# Nanobody mutations at a helix and strand surface of archaeal uL24

A tryptophan on a short helix is the most distinctive residue of this site on the archaeal large ribosomal subunit protein uL24. The starting nanobody (VHH) surrounds it with framework and CDR side chains, while CDR3 extends toward a neighbouring strand.

Target sequence: MNSRKPSKQRKKIALATEKEILKMMKVRLSEKLREKYRTRSVSVRKGDSVKILRGDFAGIEGKIIETDRHNQKVTVEGVTKEKVSGEQMRVPVHVSNVEMTTMDTGDRWRSDKFKQKTETPEPSTTEEVK

Starting nanobody: QVQLQESGGGLVQPGGSLRLSCAASGLTDLILSMGWFRQAPGKEREFVAMIRWDDGSTDYADSVKGRFTISRDNGKNTVYLQMDSLKPEDTAVYYCAAEVPVYIDPYSIEMKLSWGQGTQVTVSS

Predicted complex (target, then binder):
């Protein structure tokens, strides 16, 4: 490899595929959900409910407000601290410290995703569920 | 994969009732929720009703609240849409949908909707 190798490596990392980014944002499933879905984790999304497993906020359960793929962190309802000014600041929590408790279904049924899905179900596109 | 089969559509007079059924087969243990959409000629497909598998909670489009009731059969993977006080505006193809997992890698899933073929409901004198 030539002298540009480190720059191309940084570009490759910065252009990580969407699939690789989704893996970075995986959170563990609760025991109940693991048993139901027979898998250990799920890509976290805005609106999902999680429980904080450790740290100062352990035990708090709330909905995800925002995700930060760069730092692999999420902000969660009820996970805040007060600044010296008195203003509330959301405290990001790393995805490794949370557990998925409830997957949000309501927003999906009312969302614009059905405007985007004009296709009928295709039998050749069946996907395996593991 | 989940396969959905709708039934119960037909022709009915205004003020009448119909009961739609949607039977799910295949990997049905993994269904998160099921529900109904409808599409009238020349219009976009619209949400009608849904029911969550874990707690049985329901949601309805405003246009059908009080007239339509979604339910599920205990022990079966079948949902029903009881449609009462039908109006000509309810005329549409009704589609069943189920929220099911799709693997994005060996250790994780994403939830997507699987669709039935649709059943025609016509409300006309």
């Amino acid at each position: 490899m030539n002298s540009r190798k480190p720059s191309k490596q940084r570009k490759k990392i910065a252009l990580a595929t969407e699939k690789e980014i989704l893996k970075m944002m995986k959170v563990r499933l609760s025991e109940k959900l693991r048993e139901k879905y027979r898998t250990r984790s799920v890509s976290v999304r805005k609106g999902d409910s999680v429980k904080i497993l450790r740290g100062d906020f352990a035990g708090i359960e709330g909905k995800i407000i925002e995700t930060d793929r760069h730092n692999q962190k999420v902000t969660v309802e009820g996970v805040t601290k007060e600044k010296v000014s008195g203003e509330q600041m959301r405290v990001p929590v790393h995805v490794s410290n949370v557990e998925m408790t409830t997957m949000d279904t309501g927003d999906r049924w009312r969302s614009d995703k059905f405007k985007q899905k004009t296709e009928t179900p295709e039998p050749s596109t069946t996907e395996e569920v593991k | 994969q989940v396969q959905l089969q709708e039934s119960g559509g037909g022709l009915v007079q205004p003020g009448g009732s119909l009961r739609l059924s949607c039977a799910a087969s295949g990997l049905t243990d993994l269904i998160l929720s099921m529900g109904w959409f409808r599409q009238a000629p020349g219009k976009e497909r619209e949400f009608v009703a849904m029911i969550r598998w874990d707690d049985g909670s329901t949601d309805y489009a405003d246009s059908v609240k009080g007239r339509f009731t979604i339910s599920r059969d205990n022990g079966k993977n079948t949902v029903y849409l009881q449609m009462d006080s039908l109006k000509p505006e309810d005329t549409a193809v009704y589609y069943c949908a189920a929220e099911v997992p799709v693997y994005i890698d060996p250790y994780s899933i994403e939830m997507k909707l699987s669709w039935g073929q649709g059943t025609q409901v016509t409300v006309s004198s």

All structures here are computed, and the effect of each mutation is inferred from them rather than measured. Numbering is sequential along each chain and follows no antibody scheme. Each candidate carries a binder mutation and is compared with the template, the best design up to that point.

## CDR2 and the length of CDR3

Once R52D is in the sequence, predicted affinity is lower, and the template is kept. In CDR2, R52 forms a hydrogen bond with target T105. The shorter, oppositely charged aspartate probably cannot replace it, although the variant's placement is too uncertain to show this.

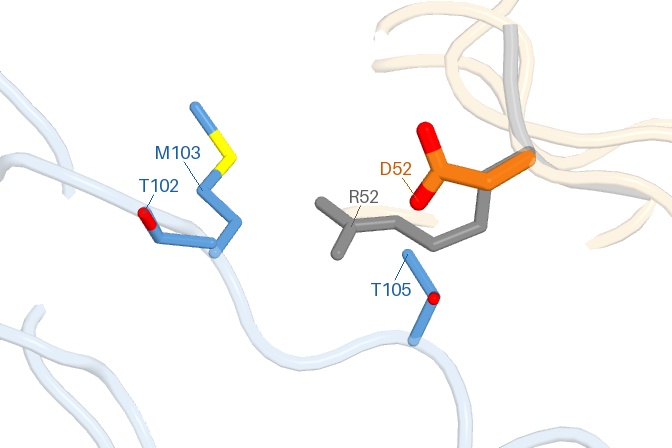
R52D laid onto the template's pose near target T102, M103 and T105, with the old side chain gray, the new one orange and target residues blue. Each close-up shows one of several predicted models, with close polar atoms joined by dashes; some don't hold up in repeat predictions, and the text doesn't count them.

The next candidate carries S108V, in CDR3. Predicted binding is enhanced, and it becomes the template. Valine keeps the serine's packing on target K26 and S41, adds V42, and makes a backbone hydrogen bond to target T39. Elsewhere, binder I104 and M111 gain packing on target K19 and R108, respectively, while binder D105 loses its salt bridge to target K26 and binder Y107 loses a hydrogen bond to target S41. A β-branched residue favours an extended backbone, which may suit this position beside a strand.

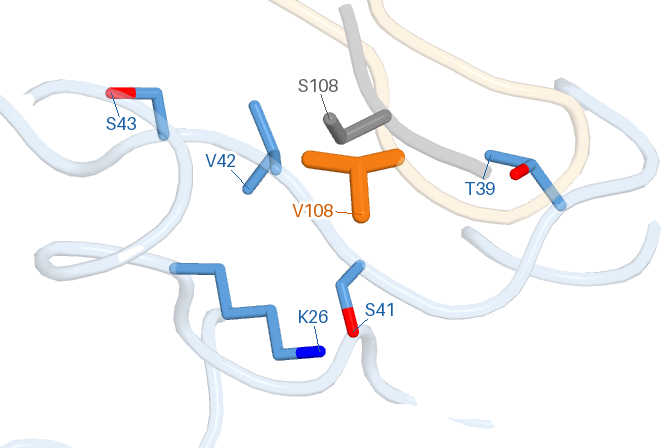
S108V with target K26, T39, S41, V42 and S43.

Modelled affinity following L113D falls sharply relative to the template, which is retained. Near the end of CDR3, L113 packs against target W109 and F114. With aspartate, no reliable complex emerges, plausibly because a short polar side chain cannot cover these aromatic rings as leucine does.

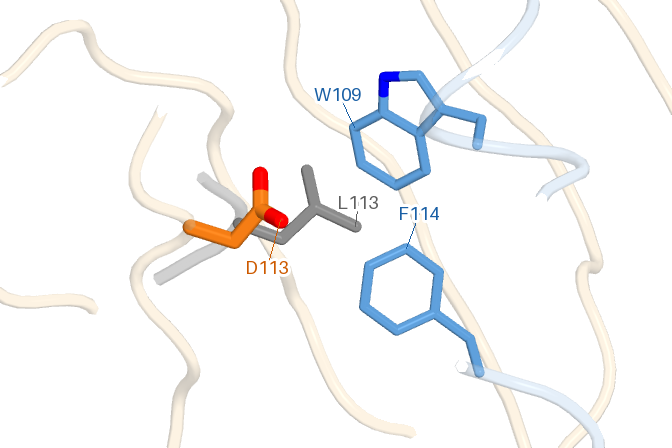
L113D laid onto the template's pose beside target W109 and F114.

With Y103I in place, affinity is expected to be much lower, and the mutation is dropped. The CDR3 tyrosine forms a hydrogen bond with the backbone of target Y37. Isoleucine has neither the hydroxyl nor the ring that positions it, which may explain why the binder is no longer docked with confidence.

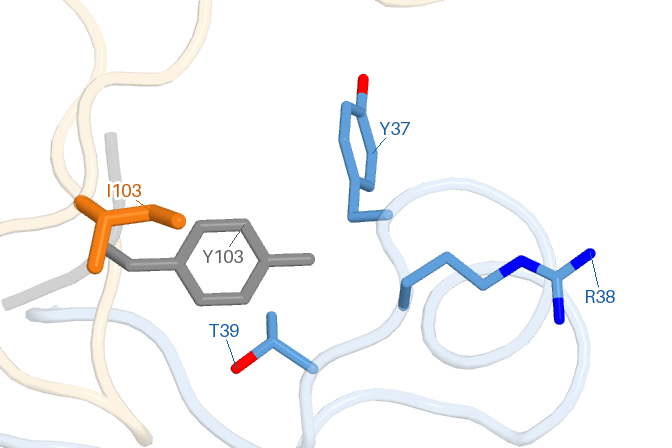
Y103I near target Y37, R38 and T39.

Here I104E is examined. Computed binding is diminished, so the template stands. In CDR3, I104 rests against target K19, L22 and K23. Glutamate might seem suited to the lysines, but the variant has no well-defined pose. The isoleucine probably relies on their hydrocarbon stems and on the leucine, a contact that charge does not replace.

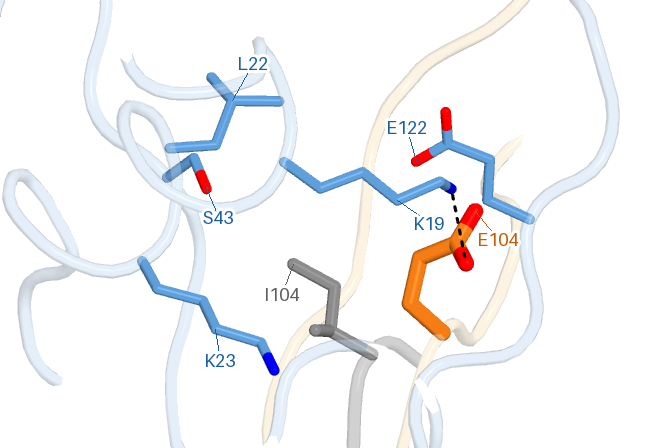
I104E near target K19, L22, K23 and S43.

## Around target Y37 and the adjacent strand

Predicted affinity following L30F is roughly maintained, and the template keeps its leucine. Both side chains pack on target Y37 from CDR1, but with phenylalanine, binder P101 loses its own contact with that tyrosine. The larger ring appears to redistribute packing without a net benefit.

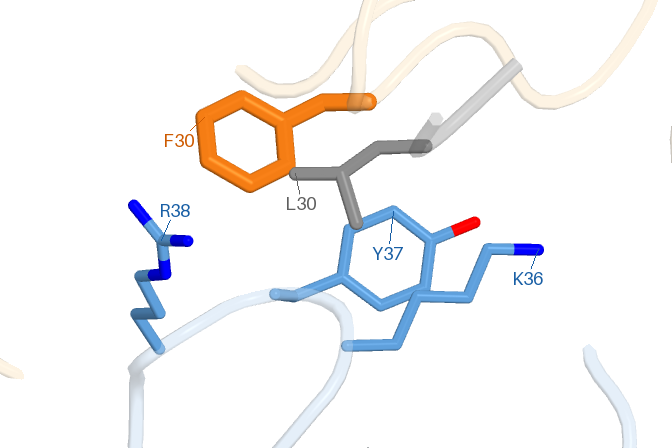
L30F beside target K36, Y37 and R38.

Once M111D is introduced, modelled affinity is far lower, and the candidate is set aside. The CDR3 methionine packs against target M103 and R108, whereas the aspartate variant cannot be placed reliably. Losing a long, flexible nonpolar side chain apparently costs more than any attraction to the arginine returns.

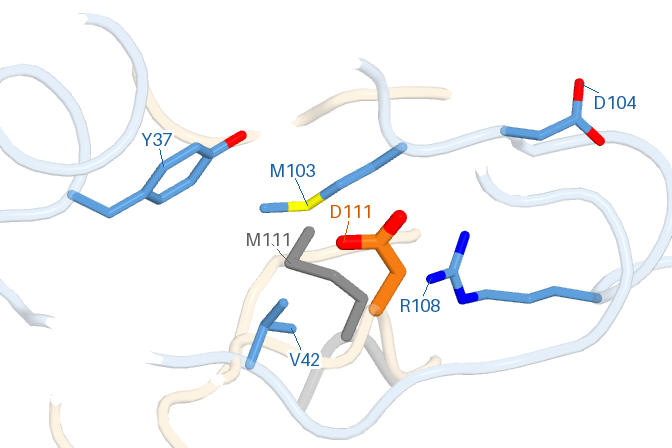
M111D laid onto the template's pose among target Y37, V42, M103, D104 and R108.

The following candidate carries I109P. Predicted binding is greatly diminished, and the template is unchanged. In CDR3, I109 packs on target Y37, T39 and V42, and its backbone pairs with that of target S41 and S43. Proline lacks the amide hydrogen needed for such pairing and also alters the packing. Both changes could contribute to the absence of a credible pose.

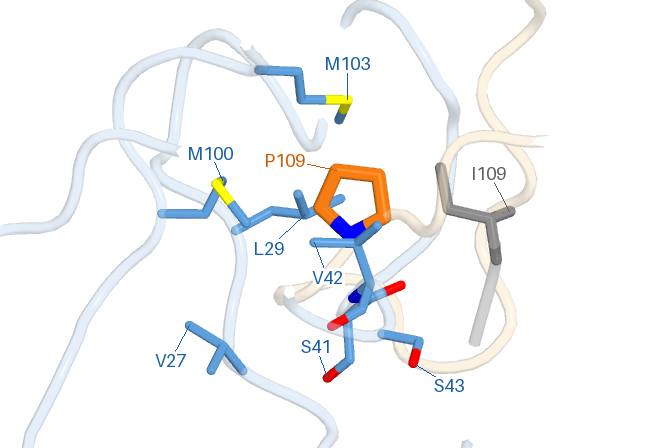
I109P laid onto the template's pose near target S41, V42, S43 and M103.

Computed affinity following Y107G stays about level, and the mutation is not adopted. Glycine preserves this CDR3 position's backbone hydrogen bonds to target T39, R40 and S41. The ring's packing on target R40 disappears, as does the contact of binder V108 with target V42. The position thus seems to contribute mainly through its main chain.

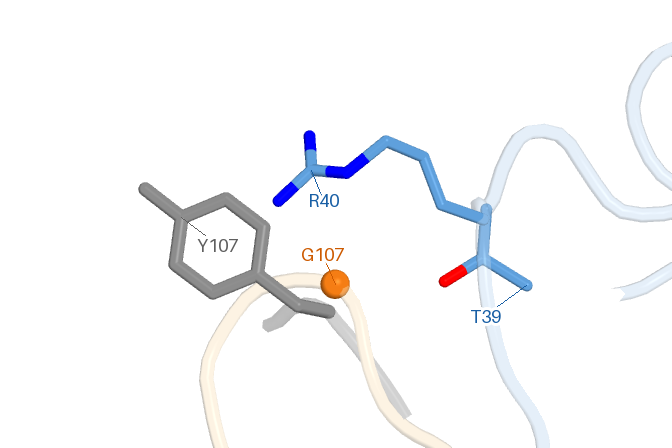
Y107G beside target T39 and R40.

## The aromatic patch and CDR1

With L113S in the sequence, expected affinity is far lower, so leucine stays. Serine gives up the large nonpolar side chain that rests on target W109 and F114, and the binder's position again becomes uncertain. Since neutral serine fares as poorly as aspartate, lost hydrophobic packing is a likelier common cause than charge.

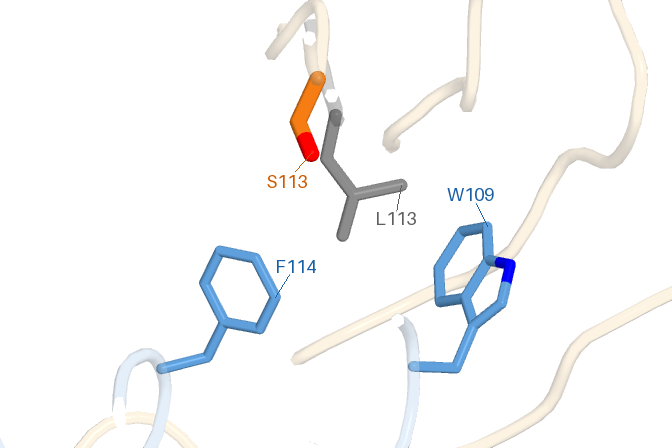
L113S laid onto the template's pose next to target W109 and F114.

Here L32N is examined, in CDR1. Modelled binding is enhanced, and the mutation joins S108V in the template. Leucine packs on target M103 and T105, whereas asparagine only grazes target K36, Y37, M103 and D104. Binder I31 gains a backbone hydrogen bond to target K36. Binder I104 and D105 now pack on target I21, while I104 leaves target K19 and L22, and binder F37 loses target F114. The asparagine's own contacts do not explain the gain, which may come from this wider rearrangement.

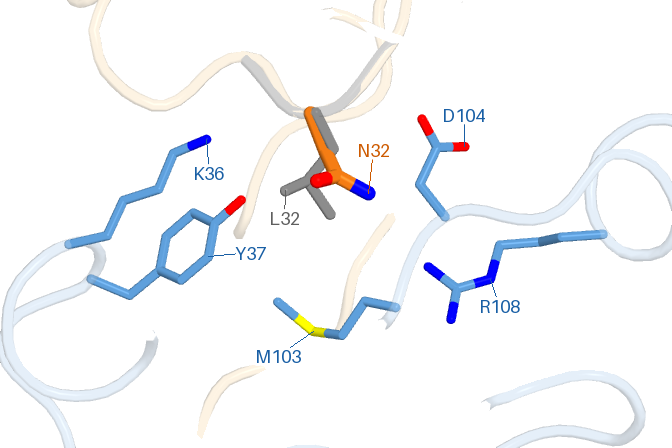
L32N, with the earlier binder laid onto the new pose, among target K36, Y37, M103, D104 and R108.

Predicted affinity following D29E is essentially maintained, and the template is left as it is. Either acidic residue makes only marginal contact with target K36 from CDR1, so the extra methylene appears to offer little.

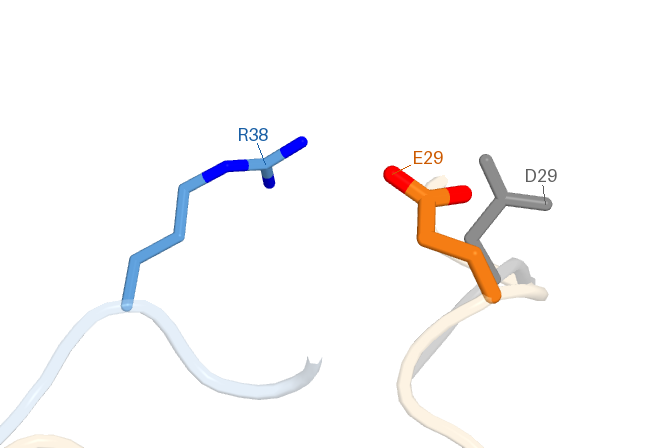
D29E near target R38.

## CDR3 against target Y37 and R108

Once P101S is present, computed affinity is much lower, and the candidate is discarded. P101 packs on target Y37, and the serine variant yields no dependable binding geometry. Because L30F loses this contact at little cost, proline's restraint on the CDR3 backbone may matter as well as its packing.

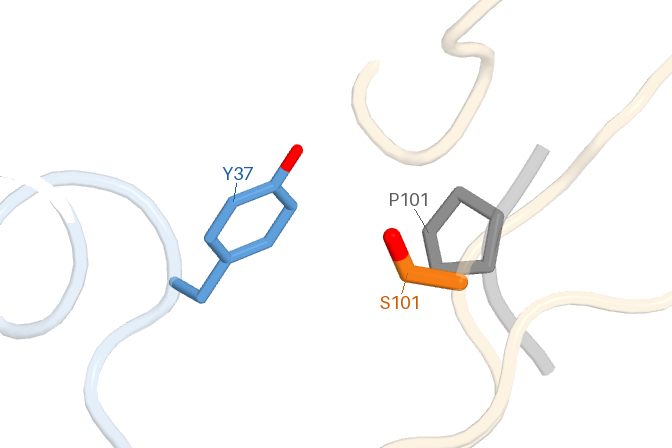
P101S beside target Y37.

Another candidate carries Y103L. Predicted binding is strongly diminished, and tyrosine is retained. In this template, Y103 hydrogen bonds to the backbone of target Y37 and also packs on target T39. Leucine, like isoleucine, leaves the pose unresolved. Aliphatic bulk appears insufficient, though these variants do not separate the role of the hydroxyl from that of the ring.

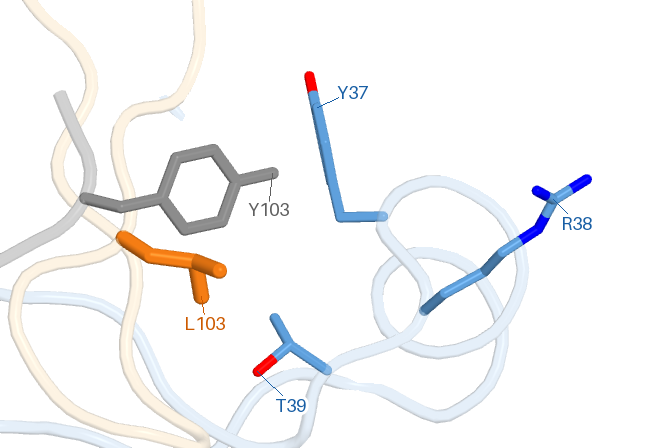
Y103L near target Y37, R38 and T39.

Modelled affinity following E99D increases over the template, and the mutation is carried forward. In CDR3, E99 packs on target R108 and forms a salt bridge with it, but also lies close to the like charge of target D104. The shorter aspartate keeps the salt bridge and sheds both the packing and the close approach, probably easing repulsion. In the framework, binder F37 regains target F114, and binder R45 forms a main-chain hydrogen bond with target K115.

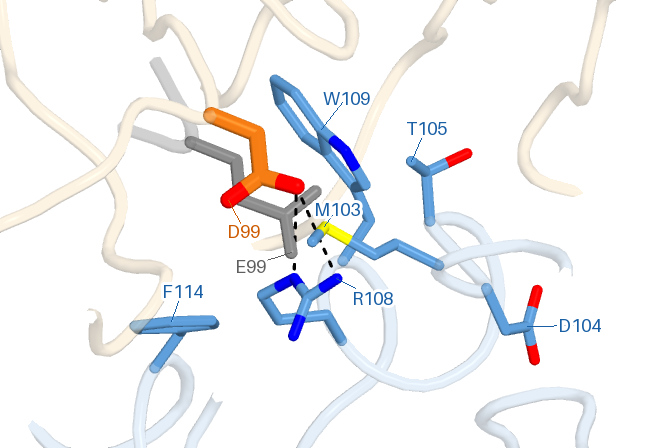
E99D among target M103, D104, T105, R108, W109 and F114.

With I109V in place, expected affinity is lower, so isoleucine remains. Valine preserves the backbone pairing with target S41 and S43 and the packing on target T39 and V42, but no longer reaches target Y37. Binder E44 gains a contact with target K117, while binder R45 loses its bond to target K115 and binder I104 loses target M24. Isoleucine's extra carbon seems useful for bridging the strand and the tyrosine.

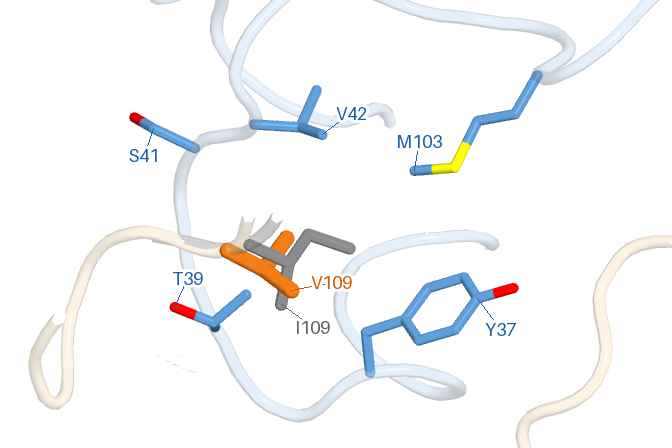
I109V with target Y37, T39, S41, V42 and M103.

## The complex and the target's preferences

The best design combines L32N + E99D + S108V. Its predicted binding is far better than that of the starting nanobody, and its interface is modelled with moderate confidence.

Final nanobody: QVQLQESGGGLVQPGGSLRLSCAASGLTDLINSMGWFRQAPGKEREFVAMIRWDDGSTDYADSVKGRFTISRDNGKNTVYLQMDSLKPEDTAVYYCAADVPVYIDPYVIEMKLSWGQGTQVTVSS

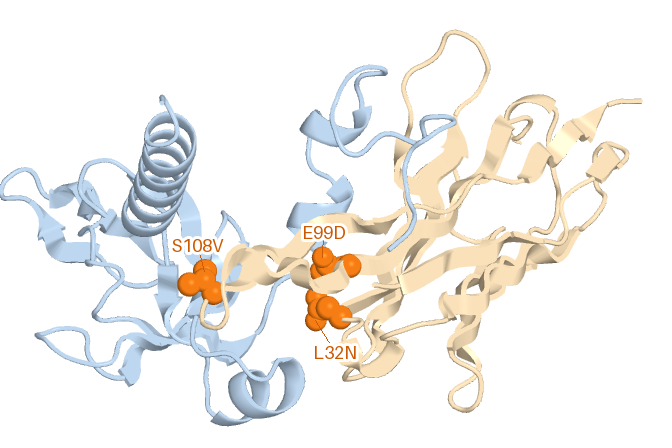
The whole final complex, with the target pale blue, the binder pale orange and side chains that differ from the start as orange spheres.

The predictions favour nonpolar cover for target W109 and F114. Binder L113 and F37 contact both rings, while F47, M50 and A97 pack on the tryptophan and S33 hydrogen bonds to it. Of these positions, only 113 is varied, and short polar residues are strongly disfavoured there.

Along the strand, the predictions favour a CDR3 backbone free to hydrogen bond with target T39 through S43, with valine at binder position 108 and isoleucine at 109. The side chain at 107 appears dispensable. Around target Y37 and M103, they favour binder P101, Y103 and M111, and toward target I21 and M24, a nonpolar residue at binder position 104.

Among polar positions, the preference is for aspartate at binder 99, which pairs with target R108 without crowding target D104, for asparagine over leucine at 32, and for arginine over aspartate at 52. The tested changes at binder 29 and 30 make little difference. The predictions argue against proline in the paired strand, aliphatic replacements for Y103, serine in place of P101, and acidic residues at hydrophobic contacts, even where a target lysine or arginine lies nearby.